# Antibody design against an Actinomycetospora three-helix bundle

This site asks a binder to cover nonpolar side chains while accommodating the arginines and glutamates around them, along with the exposed backbone of a loop. The target is a three-helix bundle dimerization domain-containing protein from Actinomycetospora. All structures and binding outcomes here come from computation, with no experimental measurement behind them.

Target sequence: MGGFSQQSANALHDVAERLVSRYGAHDDGRAAQIRRTVDAEAERFQDASVHAFVPILVERAVRGRLETGPRPDEVA

Starting antibody Fv: VH: QVQLVESGPEMRKPGESLKISCKTSGYNFKHNSIAWVRQLPGKGLQWMGIISPLLGLTRYHPSVQGHVTMSTDSSLTTAYLQWSSLKASDTGIYYCARDSDYPDEDIVFDSWGQGTLVTVSS VL: DIQLTQSPDSLAVSLGERATINCKSSQSLFYSYSKKNFLAWYQHKSGQPPKLLFFWASTRESGVSDRFSGSGSGTDFTLTIDNLQAEDVALYYCQHSYGGSINFGQGTKLEIK

Modelled complex:
């Protein structure tokens, strides 16, 4: 599997576009926000030891944000 | 309360097809992935794969890749595991399990079905 | 791929005594970003579905008796059952989601002596 990181990046791009399709409401601003949110959540998974499940884990995290809105973060 | 209820026991011959189900309730089906875990005779638990109902993302264990197919039907809040051609070595108990969404970066199974016995013999 | 080896394969312990089950991984399960060990424990009683006991090695799932405890880090983990009761007779499994797959240990059978 050449480019294990490349395979994860391709899968994350696919996750972002599928989330845009379901939640983007044909709005370029919301689509861009969804893509940024996917990128932000993906930063939690830069260690290769968890890369196999990154698409599922990122979808899990971003879906929660899109359906409930940003949560106040007590730690900020 | 979260419940996962699996379809009943199945008897088949090698080469036959089979689709078993895992009906969920008590939570929003699209919020959590569903895994399939089997226990073959004399063996422990073996993870087979995981599927996300929202986007249909899948990951299979290499030992069953190409042999089984996972799917979901969100309108029925049901996950499925199917074989197009069963082998005698598929005899075992098949559990569905819900991926918990609260341990960050970790996959753990916080709810399980009761198991489906699949018997494949000549 | 990261393998989990449990020991012993089976054990018999008298009622009221302590049972100790070990799980060793072939590589560290410590995730440096979150500072957590990605190790879970399950109880599987005959005729019932598996039940989650612990995640992150030592975090108890809701509804699990305080007689159970999970400990360890890196590659060595332990499940301890104090004041053993008859209802604790079961198979016990450790599990990780680290690396390329999800793996369970081979299981440990706990019986009353």

Antibody residues carry HC or LC for the heavy or light chain, and unprefixed residues belong to the target. Numbering is sequential along each chain.

## CDR-H2 and the CDR3 loops

The first mutant is HC L54E + HC E105Y + LC I102L. HC L54 lies against E59 and R63, HC E105 pairs with R44 and touches F45, and LC I102 rests on F53. The combination is predicted to impair binding and is set aside. HC E54 gains a salt bridge to R22 but gives up the leucine's packing, HC Y105 trades a salt bridge for a hydrogen bond, and LC L102 still meets F53. Either heavy-chain exchange could account for the cost.

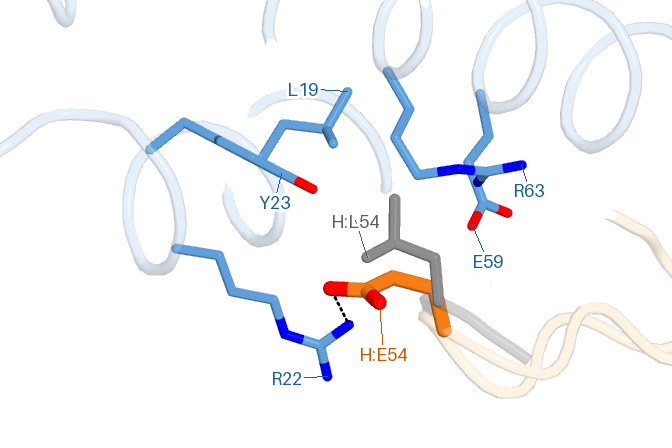
HC L54E beside R22, E59 and R63, with the old side chain gray, the new one orange and target residues blue. Throughout, dashed lines are the polar contacts of just the one model drawn; the description keeps to bonds found in a majority of the models.

HC L55F + HC E105D + LC Y98W also builds on the starting design. HC L55 contacts V15, R18, L19, R22 and E59, HC E105 pairs with R44, and LC Y98 touches S49. This mutant is predicted to bind more tightly and becomes the best design so far. HC F55 keeps most of the leucine's neighbors, HC D105 retains F45 without the salt bridge, and LC W98 reaches H51. Aromatic packing may supply the gain, though no mutation can be credited alone.

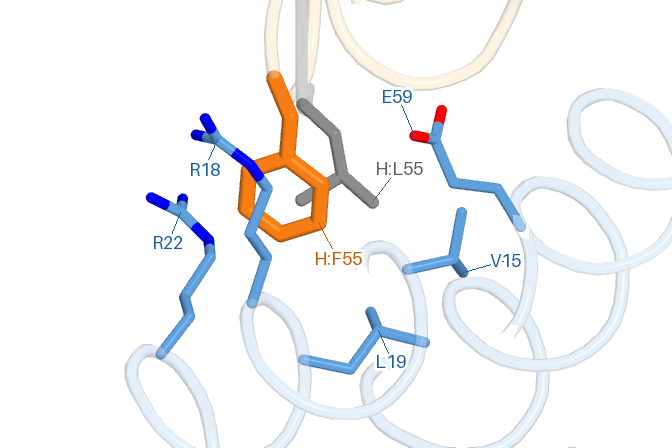
HC L55F among V15, R18, L19, R22 and E59.

HC F55Y + HC D105K + LC G99E alters the ring against L19 and R22, the aspartate against F45, and a glycine whose backbone now hydrogen-bonds to that of A52. It is predicted to be very harmful and is dropped. The antibody adopts a different pose, with HC Y55 near A11 and V15, the HC K105 backbone bonded to R60, and LC E99 paired with R44. The altered charges may disfavor the original arrangement, but the shift obscures individual effects.

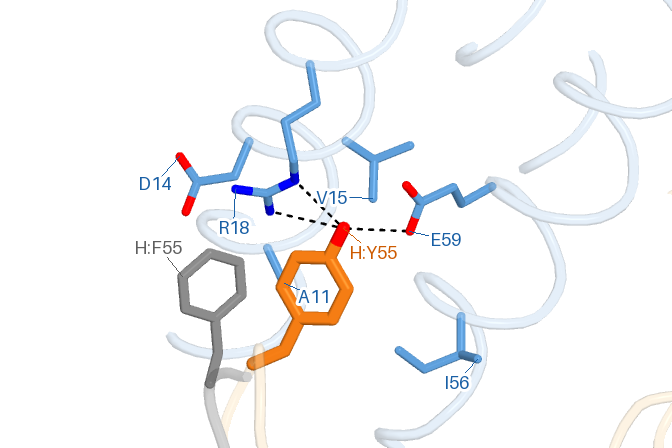
HC F55Y near A11, V15, R18 and E59, with the old binder laid onto the new pose.

## Around F53 and R60

LC G100L adds a side chain where glycine only grazes A52 and F53. The mutation is predicted to improve binding and is carried forward. The leucine brushes those same residues and also V50. It may add some nonpolar cover, although such light contacts hardly explain the gain.

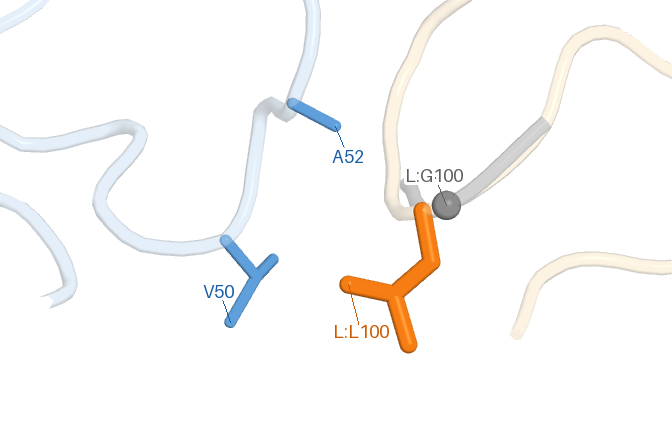
LC G100L beside V50 and A52.

HC D106W replaces an aspartate that hydrogen-bonds to R60 through its backbone. Predicted binding diminishes sharply, so the aspartate stays. The backbone bond survives, but HC I50 loses I56 and HC I107 loses L57. The bulky indole may distort neighboring packing, and removing negative charge near R60 could add to the cost.

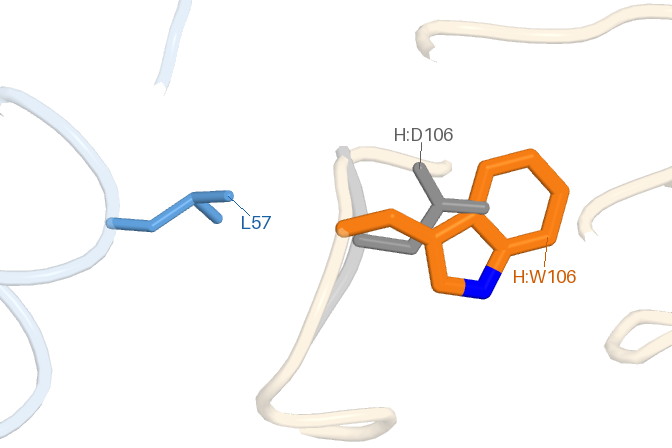
HC D106W with target residue L57.

HC R59V shortens a residue that lies against F53 and hydrogen-bonds to the A52 backbone. This is predicted to be helpful, and the mutant becomes the best design so far. Valine keeps the F53 contact without the hydrogen bond. A compact, neutral side chain plausibly suits this spot because it avoids partly burying a charge.

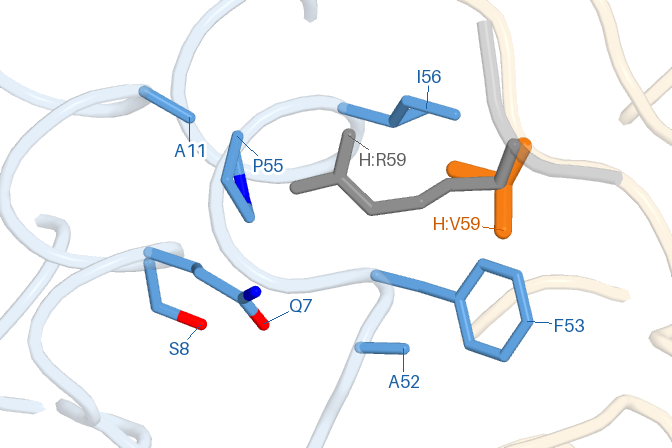
HC R59V near A52, F53, P55 and I56.

Next comes HC F55Y + HC S100E + LC W98L. HC F55 sits among R18, L19, R22 and E59, the HC S100 backbone bonds to R60, and LC W98 now spans F45, A48 and H51. The mutant is predicted to bind far more weakly and is not kept. HC Y55 retains only R18 and LC L98 only H51, while HC E100 keeps the backbone bond without adding a salt bridge. Reduced packing at both aromatic positions is a likely contributor.

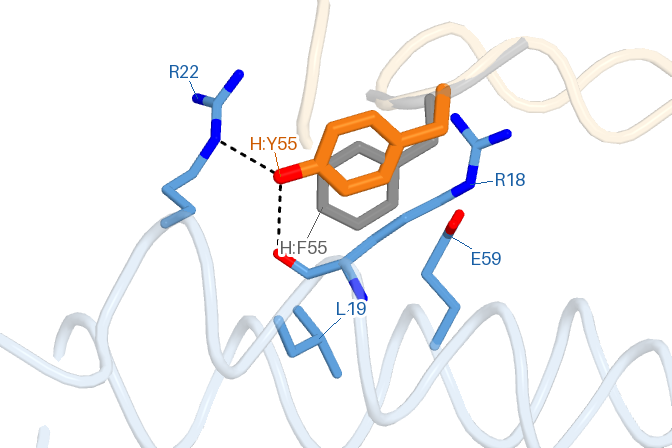
HC F55Y beside R18, L19, R22 and E59.

HC D99E lengthens the acid that forms a salt bridge with R60. The change is predicted to be harmless but brings no clear gain, so aspartate remains. Glutamate preserves the bridge and also leans against R60, suggesting that either length can deliver the charge.

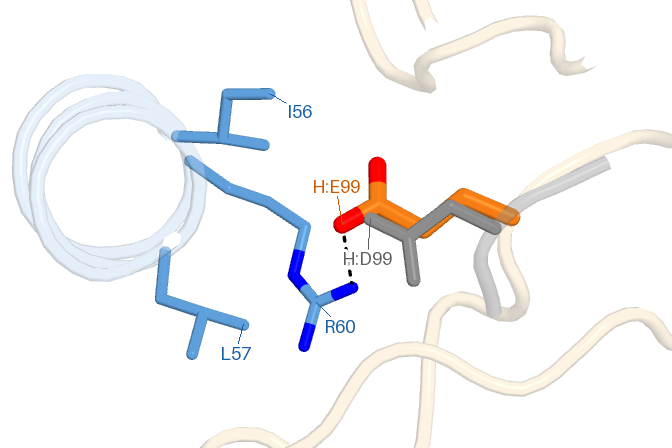
HC D99E with I56, L57 and R60.

## The target loop and the adjoining nonpolar patch

LC G99W puts a large ring on the glycine that bonds to the A52 backbone. It is predicted to impair binding severely, and glycine is retained. Tryptophan keeps that bond and touches V50, but LC Y33 loses its contacts with E43, Q46 and D47. The added bulk may disturb how CDR-L1 sits against the target loop.

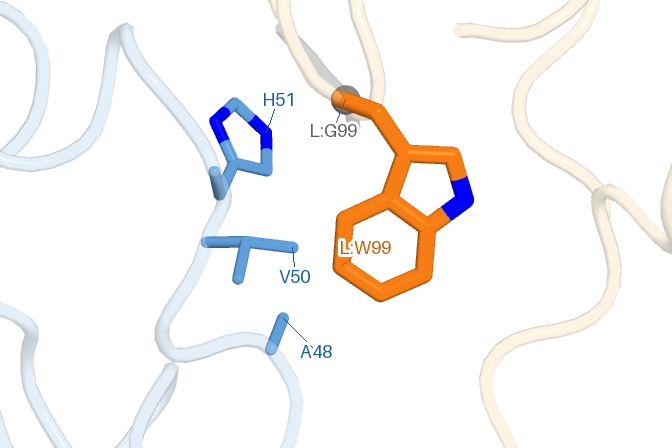
LC G99W beside A48, V50 and H51.

HC I50M changes a branched side chain resting on F53 and I56. Much weaker binding is predicted, and the mutant is discarded. Methionine reaches both residues, so the local contacts do not explain the loss, though its greater flexibility may be costly. LC Y33 also loses contacts, but some of those vanish with the harmless HC D99E too.

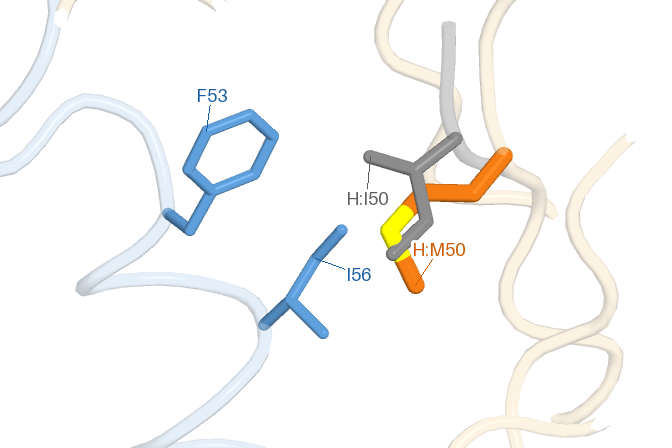
HC I50M against F53 and I56.

In HC N32Y + LC G99F + LC I102L, the original asparagine has no lasting target contact, the glycine bonds to A52, and the isoleucine touches F53. Together the mutations are predicted to diminish binding greatly, and none is kept. HC Y32 finds no stable partner, LC L102 stays on F53, and LC F99 loses the backbone bond while merely skimming S49 and V50. Given the tryptophan result, bulk at LC position 99 is the leading suspect.

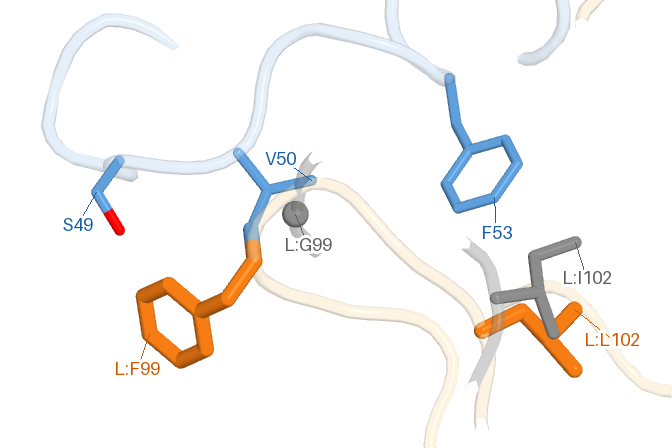
LC G99F + LC I102L near S49, V50 and F53.

HC I107H substitutes a polar ring for the isoleucine lying on F53 and L57. This is predicted to be highly harmful, so isoleucine stays. Histidine touches the same pair, while HC I50 loses I56. The nonpolar surface probably offers the imidazole little compensation for shedding water.

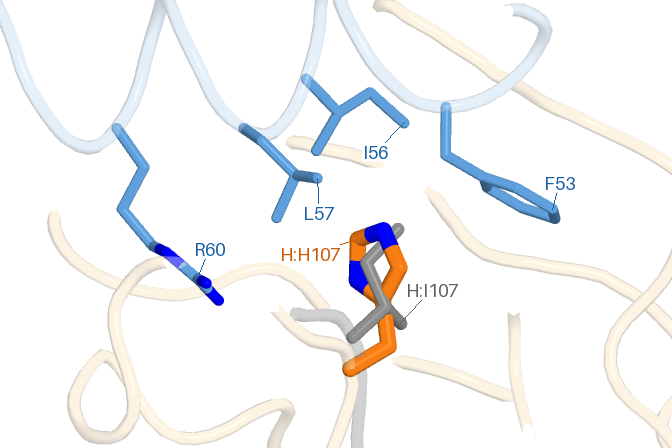
HC I107H among F53, I56, L57 and R60.

## The helical surface around R22 and R63

HC D101L replaces an aspartate in only faint contact with R60. Predicted binding is essentially unchanged, and the mutation is not adopted. Leucine just brushes R60 and R63, consistent with a peripheral position. LC Y33 loses E43, Q46 and D47 here as well, which weakens those losses as an explanation for the LC G99W result.

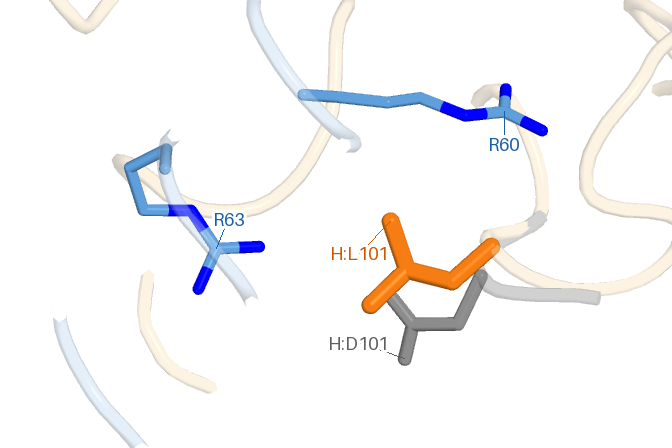
HC D101L near R60 and R63.

HC L54E + HC D105Y + LC W98L revisits familiar positions. HC L54 now contacts R22, E59 and R63, HC D105 touches F45 and has acquired a salt bridge to R44, and LC W98 covers F45, A48 and H51. The mutant is predicted to bind much more weakly and is set aside. HC E54 pairs with both R22 and R63, HC Y105 hydrogen-bonds to R44 and lies against it and F45, and LC L98 shifts to S49 and V50. HC H31 also loses R63. The new salt bridges apparently cannot offset the combined losses.

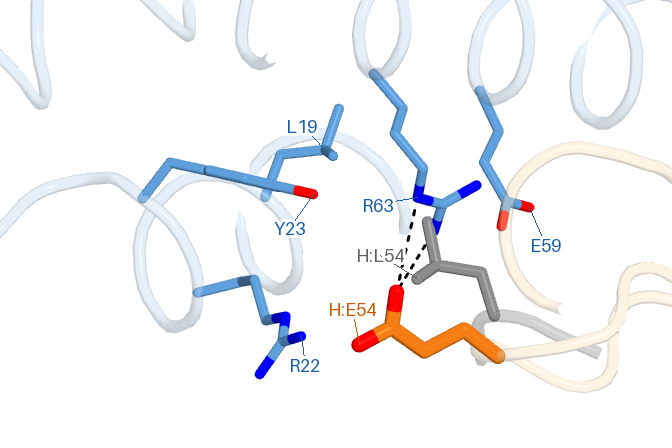
HC L54E with R22, Y23, E59 and R63.

HC L54Y changes only that leucine between R22, E59 and R63. It is predicted to impair binding substantially, and leucine is retained. Tyrosine keeps E59 and R63, but both it and HC F55 lose R22, and HC I50 loses I56. The larger ring seems to unsettle the fit of CDR-H2 as a whole.

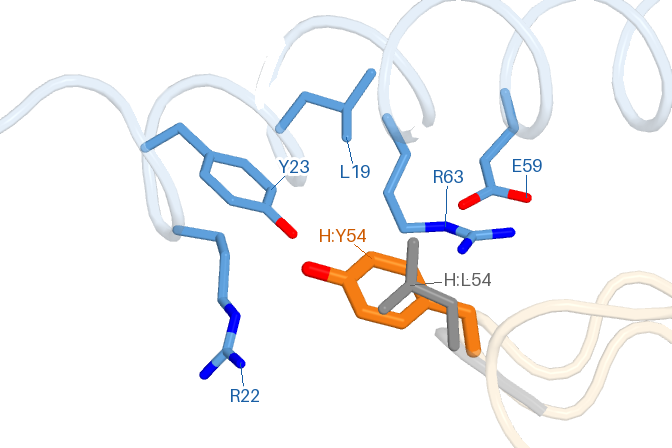
HC L54Y beside L19, R22, E59 and R63.

## The whole interface

The best design overall is HC L55F + HC R59V + HC E105D + LC Y98W + LC G100L. It is predicted to bind far more tightly than the starting antibody, and its interface is modelled with confidence.

Final sequence: VH: QVQLVESGPEMRKPGESLKISCKTSGYNFKHNSIAWVRQLPGKGLQWMGIISPLFGLTVYHPSVQGHVTMSTDSSLTTAYLQWSSLKASDTGIYYCARDSDYPDDDIVFDSWGQGTLVTVSS VL: DIQLTQSPDSLAVSLGERATINCKSSQSLFYSYSKKNFLAWYQHKSGQPPKLLFFWASTRESGVSDRFSGSGSGTDFTLTIDNLQAEDVALYYCQHSWGLSINFGQGTKLEIK

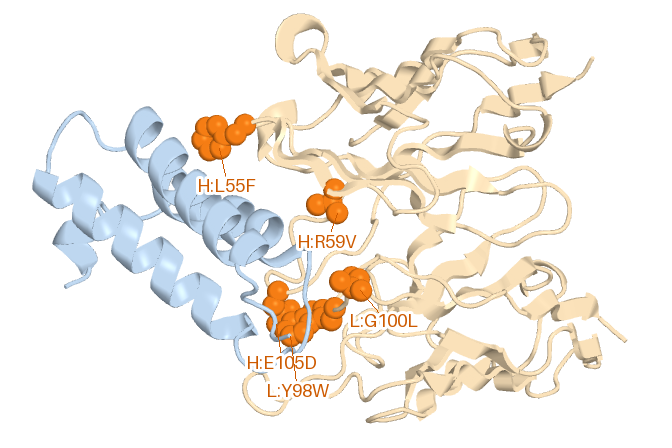
The final complex, with the target pale blue, the antibody pale orange and side chains that differ from the start as orange spheres.

The predictions favor branched aliphatic side chains over F53, I56 and L57, supplied by HC I50, HC V59 and HC I107, with HC W47 and LC I102 also meeting F53. Around R22 and E59, they favor leucine at HC 54 and phenylalanine at HC 55. Along the target loop, the preferred set is LC W98, LC G99 with its backbone bond to A52, and LC L100, which rests on V50 in the final model. Support for HC F55 and LC W98 comes only from combined mutations.

Polar contacts complete the modelled interface. R60 takes an acid of either length at HC 99 plus hydrogen bonds from the CDR-H3 backbone, R44 pairs with HC D104 and HC D105, and HC H31 bonds to R63 and E67. HC 101 appears more permissive, tolerating leucine.

The predictions argue against large rings at LC 99, tryptophan at HC 106, tyrosine at HC 54, methionine at HC 50 and histidine at HC 107. Less directly, they also disfavor giving up the leucine's packing at HC 54 for a glutamate's salt bridges.